Designing a minibinder against a putative urease

The target is a putative urease from a Nitrosopumilales archaeon.

Target sequence: MILINTFVKGDPDVPPITPKFEYDSSSEKIFLNGVNLIKDRLARNLRINLYETLMLYCAYIVSELRSGKTVASIQENANRILSPDKVMIGVPESIRKIVFDVIIDDRSKEIVTFEEPIPIVNYILIHKSEND

Starting binder sequence: MKSEFSLYKLINDEYVEVATGILDIDSPKFLFWPLEIVNVLFGPKGDFDKDELAEMALKNTDDVTIKKEINEDGNTEVYVNFFGNKYKYIFKA

Folding the sequences together gives this model.
Amino acid sequence: MILINTFVKGDPDVPPITPKFEYDSSSEKIFLNGVNLIKDRLARNLRINLYETLMLYCAYIVSELRSGKTVASIQENANRILSPDKVMIGVPESIRKIVFDVIIDDRSKEIVTFEEPIPIVNYILIHKSEND
Amino acid sequence: MKSEFSLYKLINDEYVEVATGILDIDSPKFLFWPLEIVNVLFGPKGDFDKDELAEMALKNTDDVTIKKEINEDGNTEVYVNFFGNKYKYIFKA
């Protein structure tokens, strides 16, 4: 049994938004069907929204933990999951930091933190001249 | 004035809370923010920038509508239709 609660933090000038998103392995079949649809959208060069992004990250965390990977390894590779061109406008700024509270078998707790999992340096440079 | 909000999505004839947040309801950007938030969270098509969302809101198209109301308790409510889905914001006064 794995439960994941998500907490996001965006840029200071982005409205603070707290999606109500959780993963529950008791519903894993429905969750994995959703992940397959997301992968199909990405394969067709469609961009994904914030909820789809969080779903994909939870699937990654669960898969890596079940494969015996460490939390440190998962966090270190977080920025290789999605590039800025794979997500909708507004998504990178909304998730500058994500904290996943992972509860395993209702006793073990791991905290997985993604710091800037979708880097936006080039996005900032492009849009800077439009605002000033 | 920054106000806390709850965002609801209409699912099977029942509004279910799907997000919370804080918005400045006196900002000129408040015209666009309710649509931008719904789009980034749940957007089906992916690539509407803020100018496109603002244009959709102003045109009040069949796919995108926004309506602001004040309820009986004095709280601001914002109703959004977005590509076949219905959402409601409730802001605390």

All structures and outcomes here are computed predictions, untested by experiment.

What's the predicted binding verdict on E17Y, which replaces a binder strand glutamate salt-bridged to target K20? Strongly unfavorable, with no reliable bound arrangement. The starting design may depend on that charge pair, and it remains the incumbent.

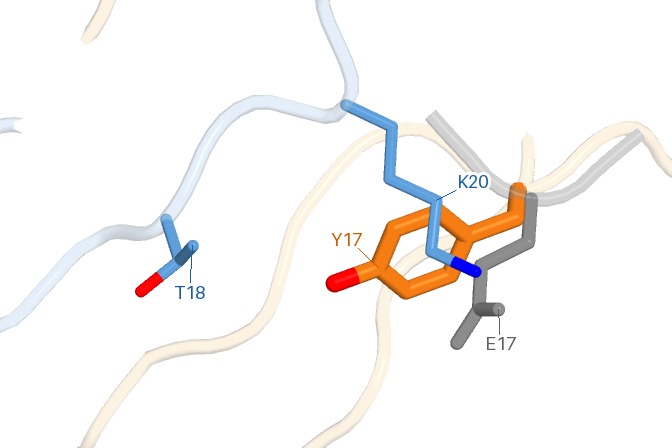
E17Y near target T18 and K20, with the old side chain gray, the new one orange and target residues blue. Each close-up shows one of several predicted models, with close polar atoms joined by dashes; the description keeps to bonds found in a majority of the models.

Binder strand residue L23 rests on target P15, and helix residue L41 on target I17, P19, L50 and Y51. Is L23N/L41Y a gain, a loss or neutral? Neutral, by prediction, so the incumbent stays. N23 still meets P15, and Y41 keeps most of leucine's contacts, suggesting that a ring can serve on this hydrophobic patch.

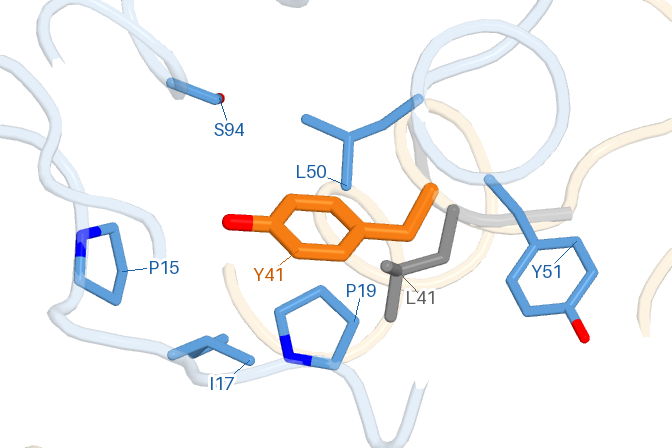
L41Y among target I17, P19, L50 and Y51.

Would E17D/V40A help or hinder the binder? It shortens both the partner of target K20 and a helix valine lying against target L50, G90 and V91. It hinders it greatly, in the model, and no dependable pose emerges. Shorter side chains may fail to reach their partners, though either replacement could be responsible.

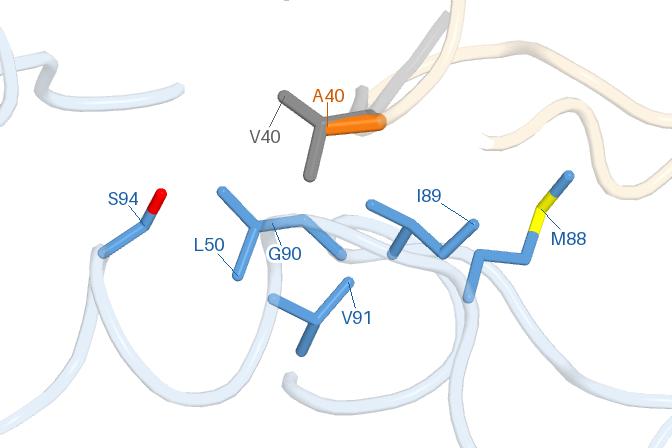
V40A near target L50, G90 and V91.

In the binder's first helix, N39 grazes target N49 and M88, while F42 leans on target Y51. Would N39F/F42K be preferred over the incumbent? No, the incumbent is predicted to bind far better. The variant cannot be placed with confidence. Lost aromatic packing is a plausible cause, but N39F may contribute.

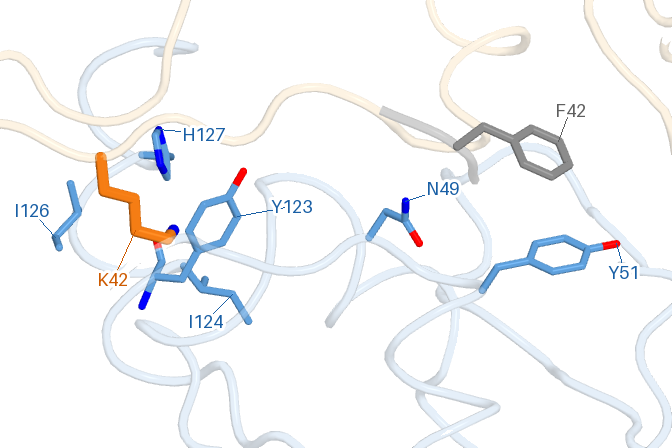
F42K near target N49 and Y51.

Consider V40F, which enlarges the valine facing target L50, G90 and V91. Does it raise, lower or preserve binding? It lowers predicted binding. The ring adds target S94, but binder L23 and W33 lose target P15, and binder L41 loses target P19. The extra bulk seems to pry neighboring contacts apart.

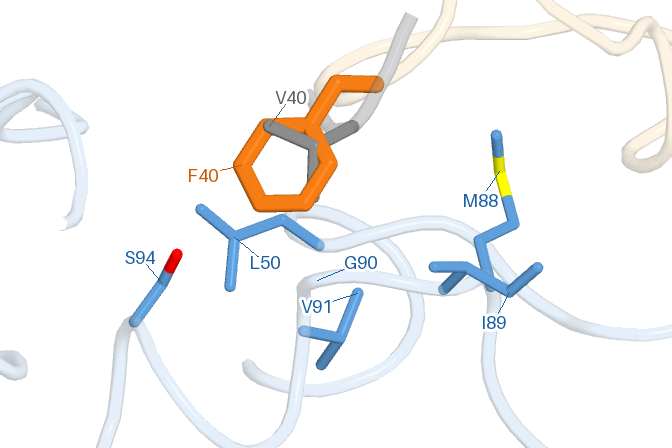
V40F among target L50, G90, V91 and S94.

What's the verdict on E17K, which reverses the charge paired with target K20? Much weaker computed binding, without a convincing pose. Trading attraction for repulsion is a likely reason.

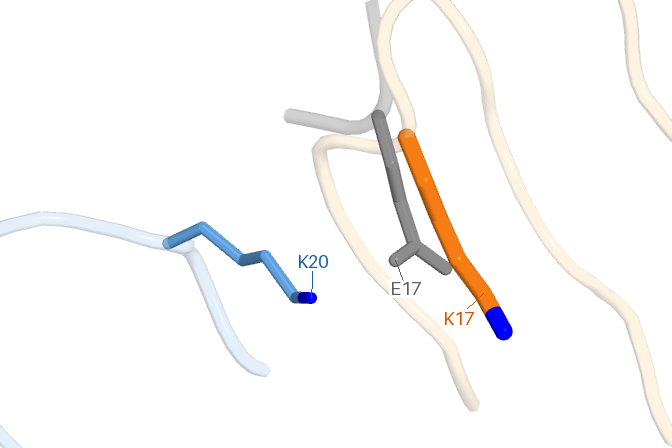
E17K beside target K20.

Binder E36, in the first helix, has no lasting contact with the target. Is E36W a gain, a loss or neutral? A large predicted gain, and it becomes the incumbent. Tryptophan settles against target V14 and G90, while binder I37 picks up target P15. The broad ring probably buries nonpolar surface that glutamate left uncovered.

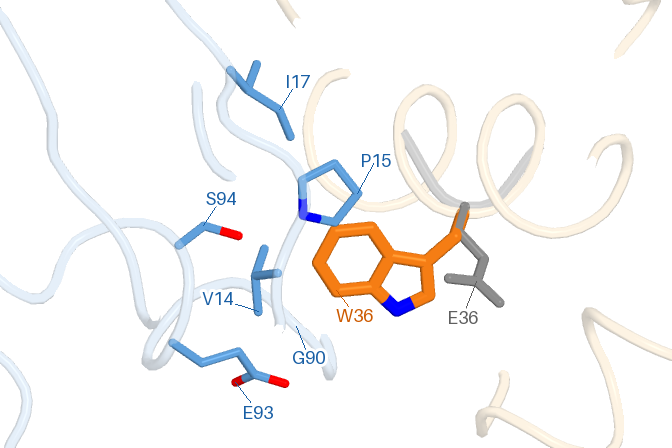
E36W near target V14, P15 and G90.

With W36 in place, would E17R, another charge reversal at the salt bridge to target K20, strengthen or weaken the binder's hold? Neither, by prediction, and E17 is retained. Arginine sits close to K20 despite their like charges. Perhaps W36 makes the bridge dispensable, or arginine is easier to accommodate than the earlier replacements; this trial cannot separate the two.

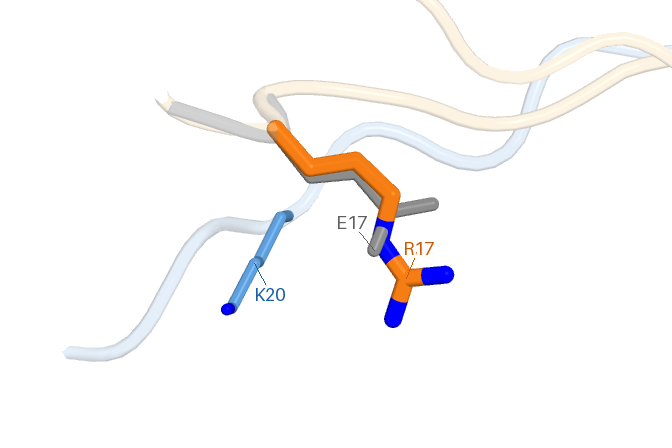
E17R beside target K20.

Would L41N/F42L be preferred? Binder L41 covers target I17, P19, L50 and Y51, and binder F42 also meets Y51. No, the incumbent is expected to bind far better. The binder shifts: N41 hydrogen-bonds to target R41, L42 only skims target M88, and W33 takes over W36's contacts with target V14 and G90. Polar asparagine probably suits the hydrophobic patch poorly, although losing the F42 ring may also matter.

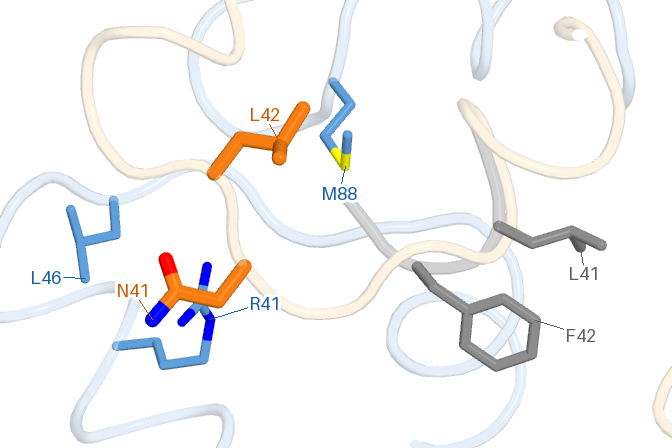
L41N/F42L with target R41, L46 and M88.

Consider I37V, which trims a helix residue touching target P15 and I17. Does it raise, lower or preserve binding? It preserves modelled binding, and the incumbent stands. Valine keeps both contacts and binder W36 gains P15, so isoleucine's extra carbon appears unnecessary.

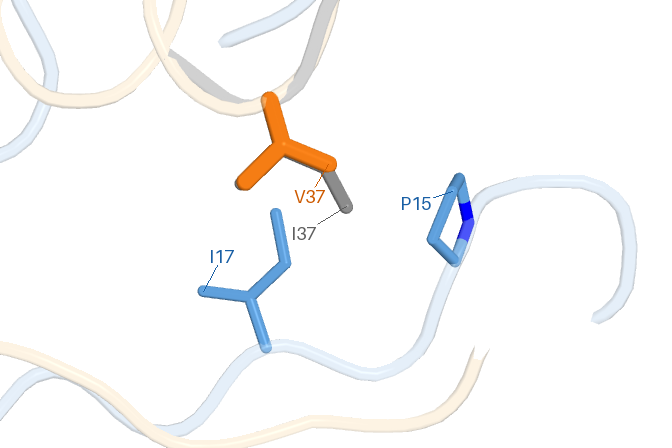
I37V beside target P15 and I17.

Binder V40 sits against target L50, G90 and V91; in the following loop, D47 pairs with target R47 and F48 brushes target I89. What's the verdict on V40A/D47N/F48M? Far weaker predicted binding. A40 keeps its backbone hydrogen bond but packs only against G90, N47 loses the salt bridge, and M48 remains peripheral. Reduced packing and the lost charge pair could both contribute.

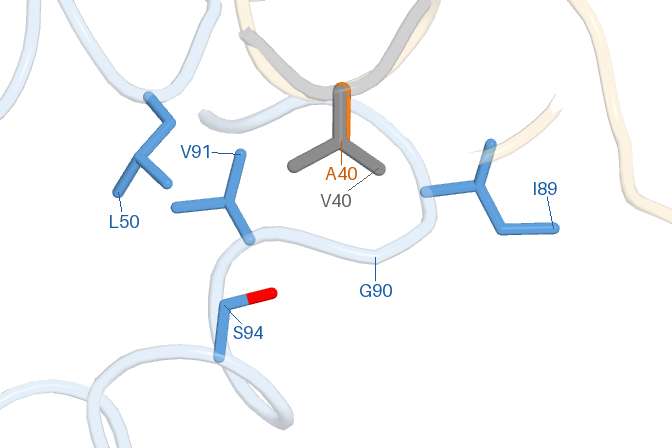
V40A near target L50, G90 and V91.

Binder T20 shares a backbone hydrogen bond with target T18, while binder W33 and F42 contact target P15 and Y51, respectively. Is T20W/W33I/F42I a gain, a loss or neutral? A large computed loss. All three positions keep their partners, and W20 adds packing against T18. Elsewhere some contacts form, while binder I22 and V40 lose packing against target P16 and L50, respectively. These mixed changes do not readily explain so large a drop.

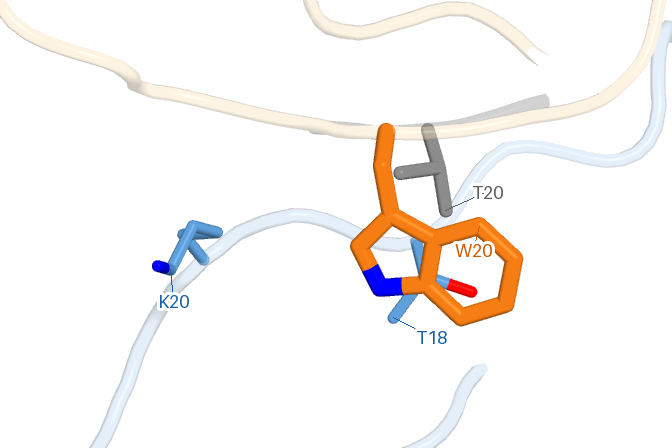
T20W near target T18 and K20.

Would T20F/L23W/V40F leave the binder stronger or weaker? It puts rings at positions that meet target T18, P15 and the L50, G90 and V91 patch. Much weaker, the prediction says, with no trustworthy placement. Crowding is plausible, since V40F alone was unfavorable earlier, but each replacement's share is unknown.

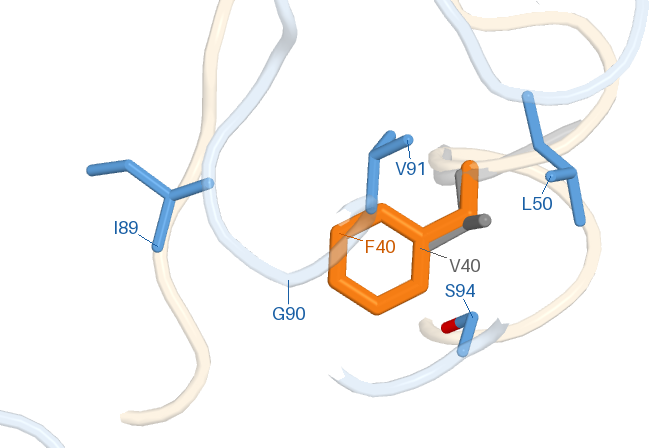
V40F near target L50, G90, V91 and S94.

Binder strand residue A19 lightly touches target I17 through K20, and loop residue D49 grazes target I89. Would A19H/D49E be preferred? No, predicted binding strongly favors the incumbent. H19 presses against target I17, T18 and P19 and hydrogen-bonds to T18's backbone, while E49 has no stable partner. However, binder I22 loses its backbone bond and packing with target P16, and binder I37 loses target P15. Histidine may wedge the paired strands apart, though its effect is not isolated.

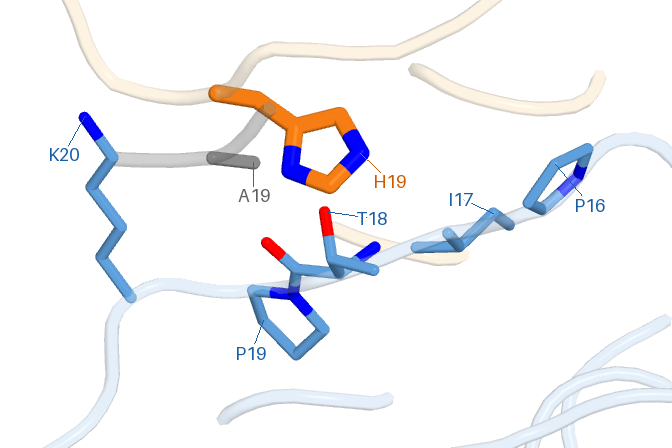
A19H alongside target P16 through K20.

Consider P44N/K50R. Binder loop residue P44 now only brushes target R41, and K50, in the second helix, has no steady partner. Does the pair raise, lower or preserve binding? It raises predicted binding, and both replacements join W36 in the incumbent. R50 forms a salt bridge with target D13, while N44 stays marginal. Binder D47 gains a hydrogen bond to target I89's backbone, although binder I37 loses target P15 and binder L41 loses its backbone bond to target Y51. The new charge pair may help, as may a loop freed from proline.

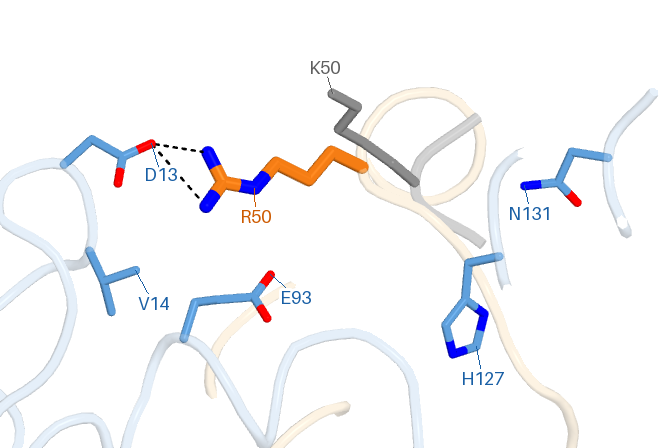
K50R near target D13, V14 and E93.

Binder helix residue N39 skims target M88, loop residue D49 skims target I89, and strand residue N85 makes no lasting contact. What's the verdict on N39H/D49T/N85D? Favorable: stronger predicted binding, and all three are kept. H39 lies against target M88 and I89, while T49 remains marginal and D85 unengaged. Binder L41 regains its backbone bond to target Y51, and binder D47 adds packing against target M88. Histidine's added coverage is a plausible explanation, but no variant tests it alone.

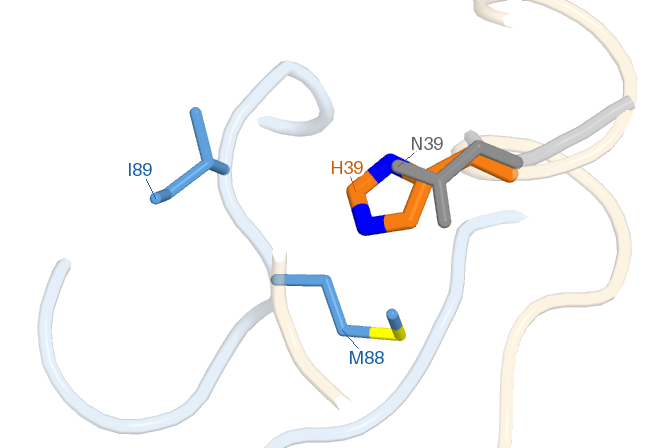
N39H beside target M88 and I89.

The best design overall carries E36W/N39H/P44N/D49T/K50R/N85D. It is predicted to bind far better than the start, with a confidently modelled interface.

Final binder sequence: MKSEFSLYKLINDEYVEVATGILDIDSPKFLFWPLWIVHVLFGNKGDFTRDELAEMALKNTDDVTIKKEINEDGNTEVYVNFFGDKYKYIFKA

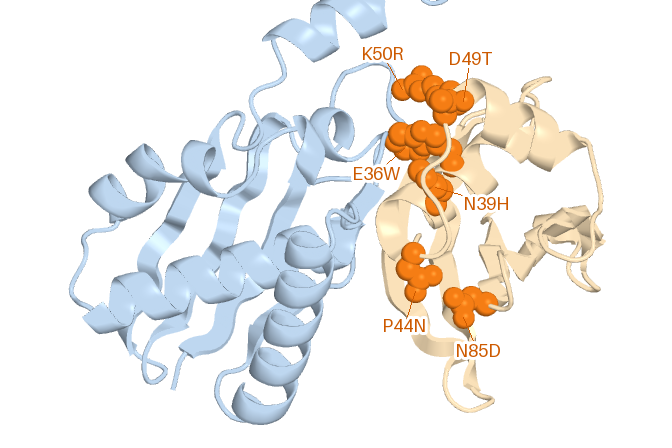
The final complex, with the target pale blue, the binder pale orange and side chains that differ from the start as orange spheres.

What, then, does this target want? The predictions favor a binder strand whose V18, T20 and I22 pair through their backbones with target K20, T18 and P16, probably with a small residue at binder position 19. Beside it, they favor a largely hydrophobic helix face: tryptophan at 36 over target V14 and G90, isoleucine or valine at 37, compact valine at 40, leucine or tyrosine at 41, and phenylalanine retained at 42 against target Y51. Of the replacements kept, only E36W has been tried alone.

Around that core, the favored design places H39 against target M88 and I89 and matches charges: binder E17 with target K20, binder D47 with target R47, and binder R50 with an acidic target residue, D13 at first and E93 in the final model. Glutamate is the safest choice at 17, although arginine is tolerated alongside W36. The predictions argue against a bulky ring at 40 and, less certainly because the replacements came in groups, against shrinking 40, crowding the paired strand, or putting small polar or charged side chains at 41 and 42.